# Side-chain swaps in a minibinder against ribonuclease HII

The target was ribonuclease HII from *Campylobacter hominis*.

Target sequence: MKICGIDEAGRGPLAGPLHIAGCILNKQIEGLKDSKKLSEKRREILYEEIIKNSTYKIVKFSAAQIDKFGLSKCLKLGLNELVDFFAPFEVKIIFDGNSKFGAEGFETMVKADDKIKEVSAASILAKVSRDRVMRNFDIKFPFYDFAKNKGYGSKAHIEAIQKYGYCEIHRKSFHLKHLQGILEF

Starting binder sequence: MSEEEKKEIIKEIKFILFYVLVYILTYYQAKGDVTEEEKEFVKKLQEKISKSVKKNDYRDLVKYLKENEKFLPPDKALEFEEEVDKAFELVKKL

All structures and binding changes described here were predicted by computation rather than observed in experiments.

## Arg46, Ile58 and Gln79

The first candidate put arginine in place of Gln46, isoleucine in place of Tyr58 and glutamine in place of Glu79. In the starting binder, the initial reference, these residues only grazed the target, at His178, Gly181/Ile182 and Lys155 respectively. Predicted affinity fell, and the swaps were dropped. No reliable bound structure emerged, leaving the cause unclear.

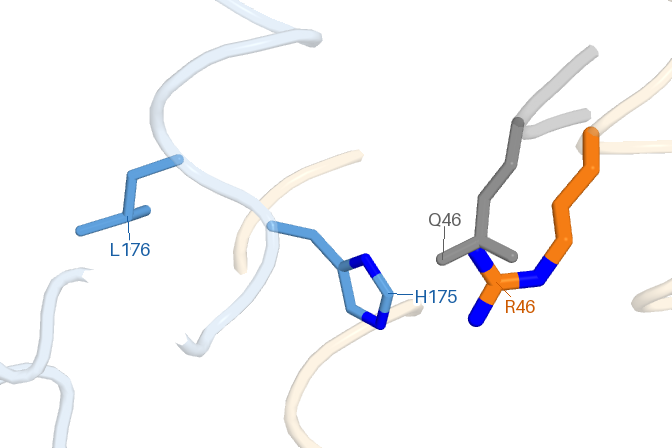
Arginine (orange) in place of binder Gln46 (gray), with target His175 and Leu176 (blue). Here and below, any dashes link polar atoms that lie close in one sampled model; the discussion ignores those that don't recur across predictions.

## Lys46 and Ala53

This candidate carried lysine in place of Gln46, which brushed target His178, and alanine in place of Val53, which rested on target Gly181. Predicted affinity held about level, so the reference stayed. Lys46 lay against target His178 and Ala53 still reached Gly181, suggesting that a smaller side chain could maintain that contact.

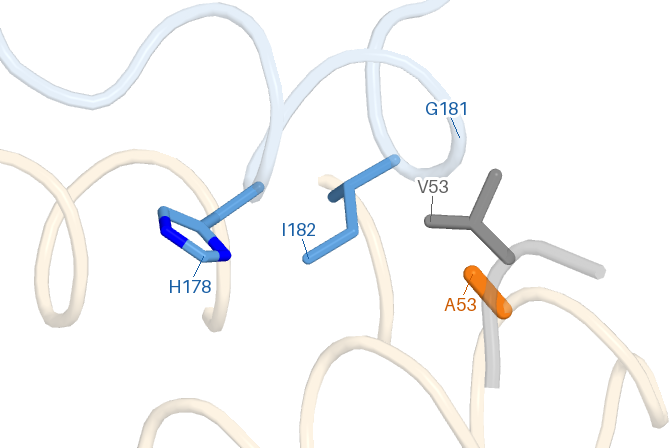
Alanine in place of binder Val53, with target His178, Gly181 and Ile182.

## Lys15

Lysine in place of Phe15 removed a ring on the binder's first helix that lay against target Glu159, Gln162 and Phe185. The swap was expected to help, and this candidate became the reference. Lys15 kept only the backbone hydrogen bond to target Gln162, so direct contacts did not explain the gain. A positive charge may have suited the surroundings of acidic Glu159, although no salt bridge appeared.

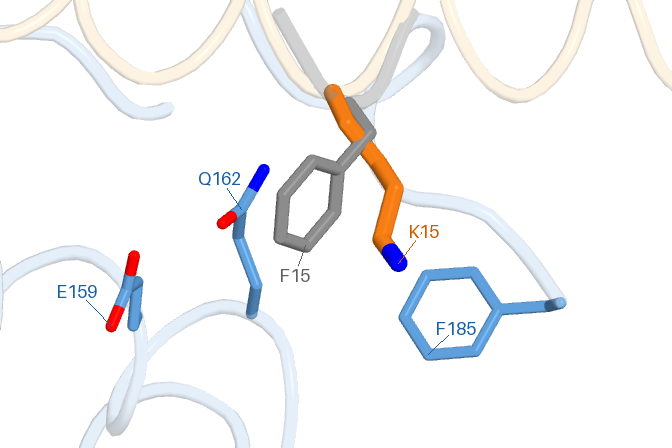
Lysine in place of binder Phe15, with target Glu159, Gln162 and Phe185.

## Ile18, Gln25 and His53

Next came isoleucine in place of Phe18, glutamine in place of Leu25 and histidine in place of Val53. Phe18 had nestled among target Ile158, Ile161, Gln162, Leu179, Ile182 and Leu183; Leu25 had met Leu179, and Val53 had met Gly181 and Ile182. Together the swaps were expected to hurt, and none was kept.

Ile18 reached only target Ile158, Ile182 and Leu183. Gln25 hydrogen-bonded to target His178 and the Phe174 backbone, and His53 to the Gly181 backbone. These bonds probably failed to repay the lost hydrophobic packing, though no swap could be blamed individually.

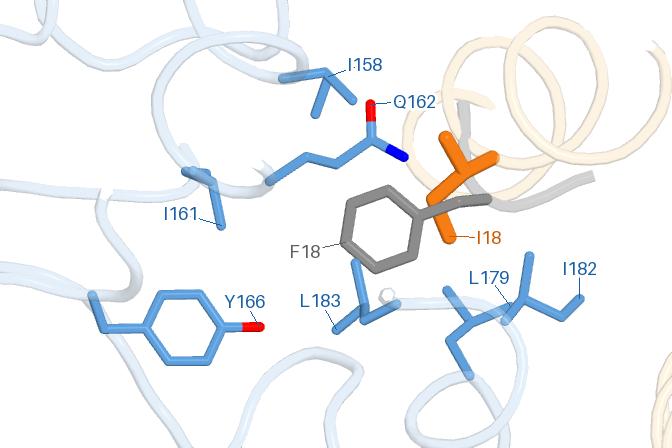
Isoleucine in place of binder Phe18, with target Ile158, Ile161, Leu179, Ile182 and Leu183.

## Leu18, Thr46 and Lys53

Leucine in place of Phe18, in the same hydrophobic patch, was combined with threonine in place of Gln46, which touched target His178, and lysine in place of Val53, beside target Gly181 and Ile182. Predicted affinity fell, leaving the reference unchanged.

The binder shifted on the target. Leu18 missed target Ile161 and Leu179, Thr46 made no lasting contact, and Lys53 formed a salt bridge with target Glu184. Poorer filling of the patch was again a plausible cause, but was not isolated.

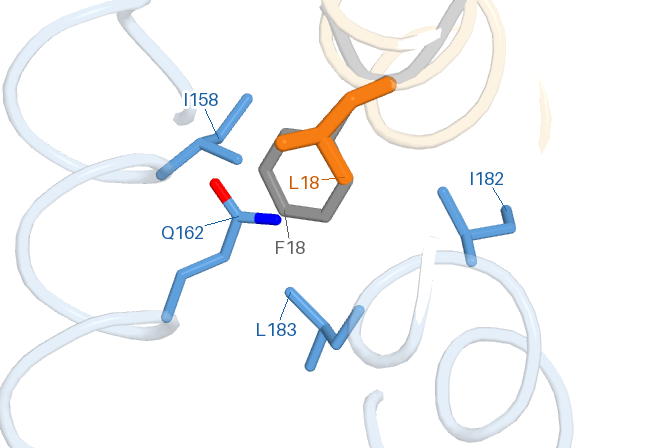
Leucine in place of binder Phe18, with the old binder superimposed on the new pose beside target Ile158, Gln162, Ile182 and Leu183.

## Glu29 and Lys46

This candidate had glutamate in place of Gln29 and lysine in place of Gln46. The glutamines had leaned on target Phe174 and His178 respectively. Predicted affinity rose, and both swaps entered the reference. Glu29 now met target His175, while Lys46 took over the contact with Phe174, perhaps because its long aliphatic stem suited the ring. Lys46 had brought no gain alongside Ala53, and neither swap could be credited alone.

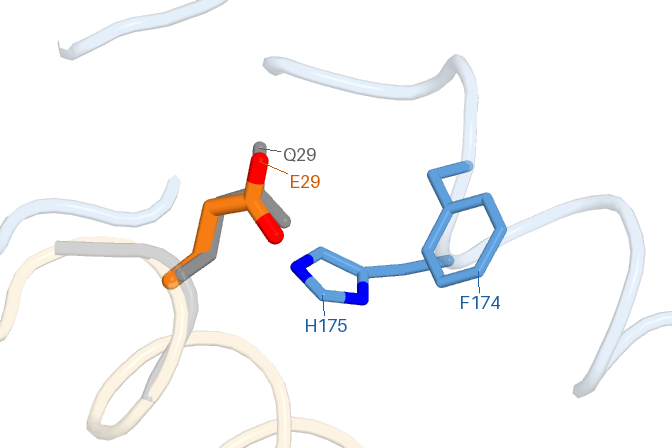
Glutamate in place of binder Gln29, with target Phe174 and His175.

## Asn21 and Lys36

Asparagine went in place of Leu21, which contacted target Leu179, and lysine in place of Glu36, which had no consistent target partner. Little change in binding was predicted, and neither was retained. Asn21 only skimmed target Leu179, and Lys36 remained unengaged. The Leu21 contact therefore seemed dispensable, possibly because other binder residues also covered Leu179.

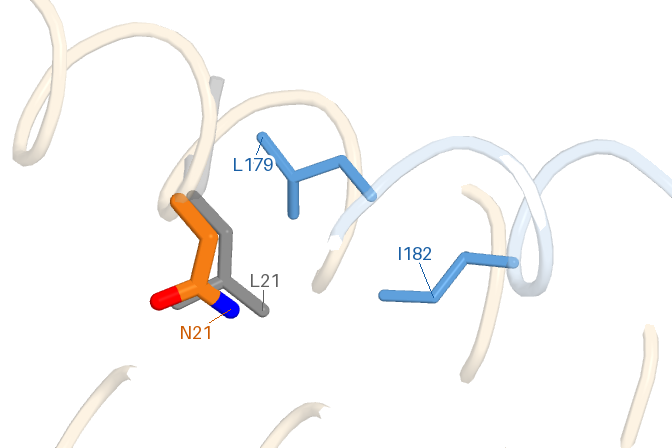
Asparagine in place of binder Leu21, with target Leu179 and Ile182.

## His18

Histidine in place of Phe18 changed only the ring lodged between the target helices bearing Ile158 and Leu179. It was expected to hurt and was discarded. His18 hydrogen-bonded to target Gln162 and touched Leu183, but lost Ile158, Ile161, Leu179 and Ile182. This single swap supported the inference that the patch needed a large nonpolar ring, which neither a polar ring nor a smaller aliphatic group replaced.

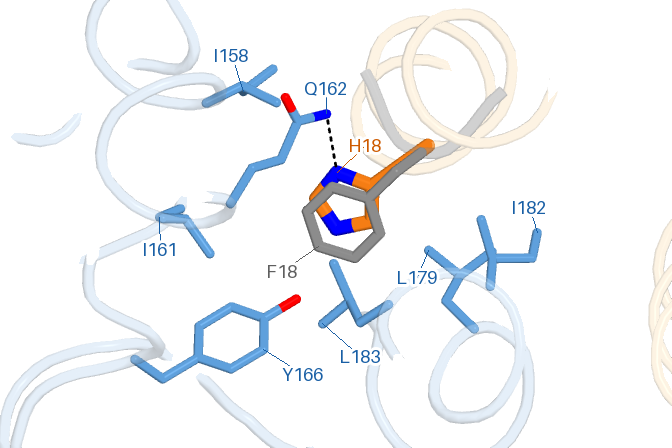
Histidine in place of binder Phe18, with target Ile158, Ile161, Gln162, Leu179, Ile182 and Leu183.

## Leu22

Leucine in place of Val22 lengthened a side chain that sat against target Leu14, Ile158 and Leu179. Predicted affinity was essentially unchanged, so the reference kept valine. Leu22 preserved those contacts and added target His175, suggesting room for a slightly larger aliphatic group but little reward for it.

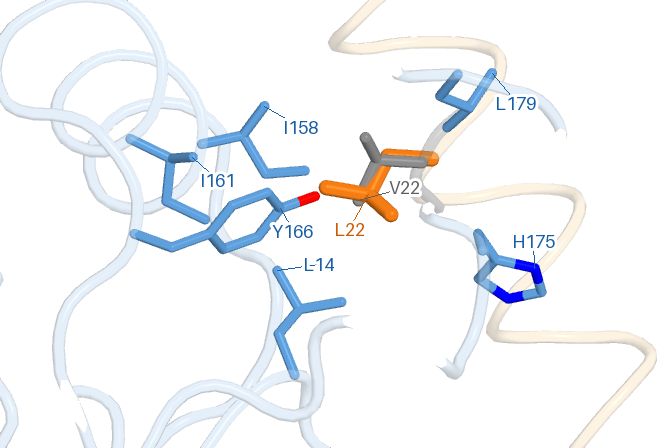
Leucine in place of binder Val22, with target Leu14, Ile158, His175 and Leu179.

## Tyr22

Tyrosine in place of Val22 brought an aromatic ring to the same site, by target Leu14, Ile158 and Leu179. Predicted affinity fell, and valine remained. Tyr22 kept target Leu14 and Leu179 and reached Tyr166 and Leu176, but lost Ile158. Its rigid bulk or polar hydroxyl probably fitted poorly where valine and leucine were tolerated.

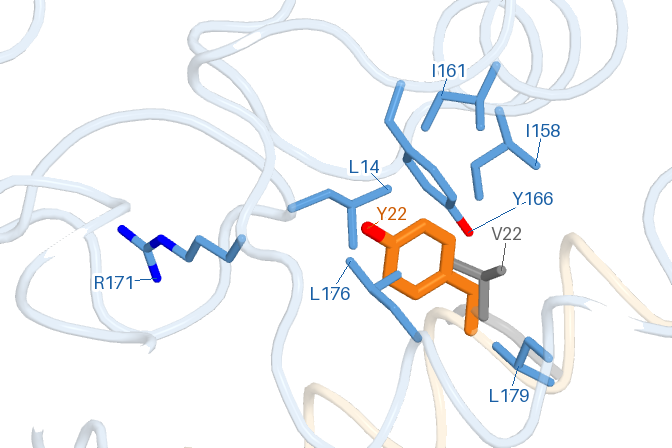
Tyrosine in place of binder Val22, with target Leu14, Ile158, Tyr166, Leu176 and Leu179.

## Asp32

Aspartate was put in place of Gly32, a binder loop residue in faint contact with target Arg11, Ser99 and Phe101. The swap was expected neither to help nor to hurt, and was not adopted. Asp32 formed a salt bridge with target Arg11, whose benefit may have been offset by the cost of shedding water or losing glycine's backbone freedom.

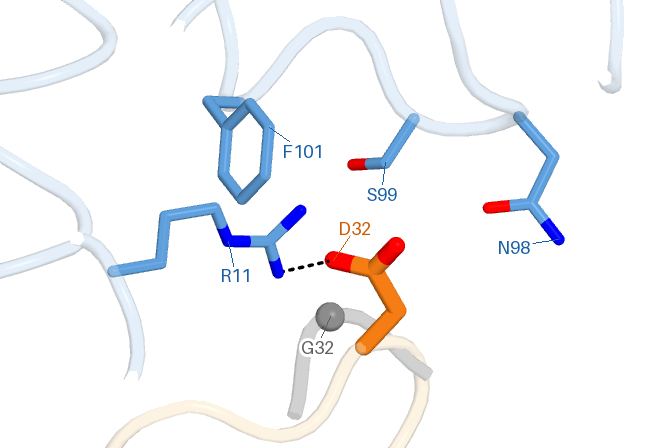
Aspartate in place of binder Gly32, with target Arg11, Asn98, Ser99 and Phe101.

## Ser26 and Asp58

This candidate paired serine in place of Thr26 with aspartate in place of Tyr58. The original residues had rested on target Leu14 and Ile182 respectively. Predicted affinity hardly moved, and the reference stood. Ser26 only grazed target Gly12 and Leu14, and Asp58 had no stable partner, so the original contacts apparently contributed little or were compensated elsewhere.

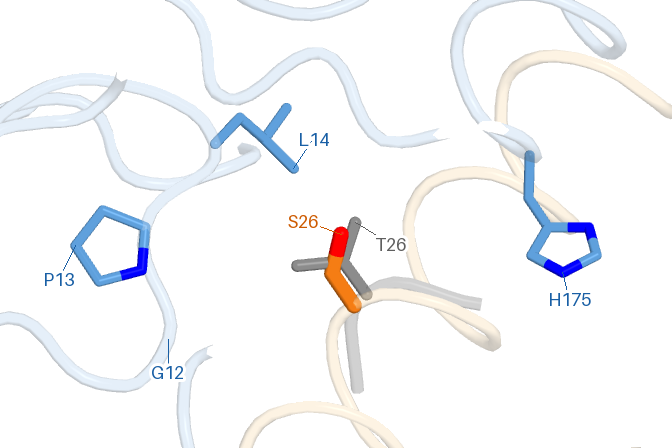
Serine in place of binder Thr26, with target Gly12, Pro13, Leu14 and His175.

## Arg14, Asp19 and Tyr83

The binder received arginine in place of Lys14, aspartate in place of Tyr19 and tyrosine in place of Glu83. Lys14 had touched target Ile182 and Phe185, hydrogen-bonding to the latter's backbone. Tyr19 had covered target Lys155 and Ile158, and Glu83 had formed a salt bridge with Lys155.

Predicted affinity fell sharply, and the swaps were rejected. The complex could not be modelled with confidence. A charge beside hydrophobic target Ile158 and loss of the salt bridge were possible causes, but the swaps' effects could not be separated.

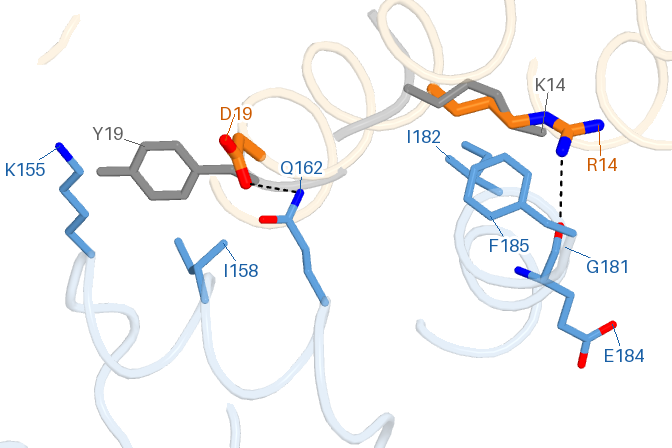
Arginine in place of binder Lys14 and aspartate in place of Tyr19, with target Lys155, Ile158, Ile182 and Phe185.

## Leu22, Leu46 and Val48

Leucine in place of Val22 was combined with leucine in place of Lys46 and valine in place of Lys48. Val22 had contacted target Leu14, Ile158 and Leu179, Lys46 had met target Phe174, and Lys48 had no persistent partner. The combination was expected to help and became the reference.

Leu22 again added target His175, Leu46 settled against target His178, and Val48 stayed unengaged. Because Leu22 alone had been neutral, the gain probably involved the other swaps or their interplay with it, perhaps through nonpolar packing at position 46.

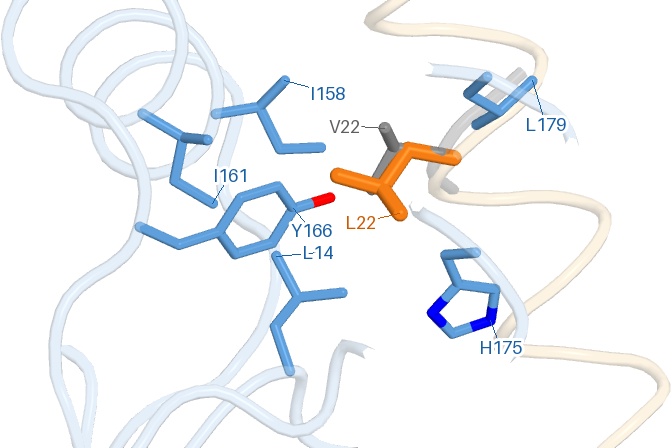
Leucine in place of binder Val22, with target Leu14, Ile158, His175 and Leu179.

## The resulting binder and what the predictions favored

That last candidate was the best overall, with predicted affinity far above that of the starting binder and an interface modelled with moderate confidence. It carried Lys15, Leu22, Glu29, Leu46 and Val48.

Final binder sequence: MSEEEKKEIIKEIKKILFYVLLYILTYYEAKGDVTEEEKEFVKKLLEVISKSVKKNDYRDLVKYLKENEKFLPPDKALEFEEEVDKAFELVKKL

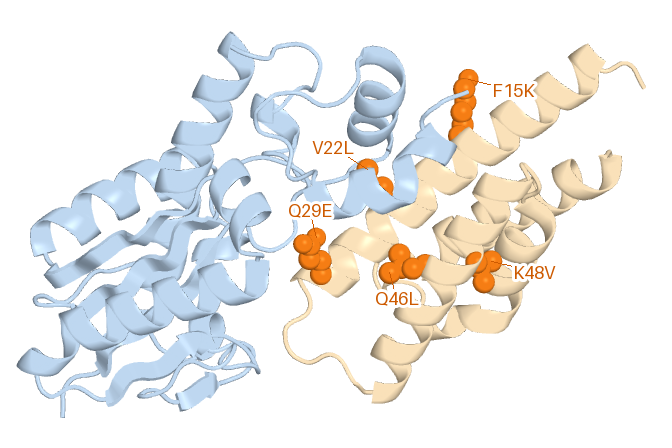
The final complex, with the target pale blue, the binder pale orange and side chains that differ from the start as orange spheres.

The predictions favored a binder whose first helix laid nonpolar side chains against target Leu14, Ile158, Ile161, Leu179, Ile182 and Leu183. The clearest preferences were phenylalanine at binder position 18 and a moderately sized aliphatic residue, valine or leucine, at 22. Binder Lys14, Tyr19, Leu25 and Glu83 also seemed worth preserving, although they were changed only in combinations.

Around this core, the predictions favored lysine over phenylalanine at binder position 15 and, within grouped swaps, glutamate at 29, leucine at 46 and valine at 48. Positions 21, 26, 32 and 36 tolerated the swaps tried. The changes to avoid were a smaller or more polar side chain at 18 and tyrosine at 22. New hydrogen bonds and salt bridges did not rescue predicted affinity in candidates that gave up the hydrophobic packing of binder Phe18.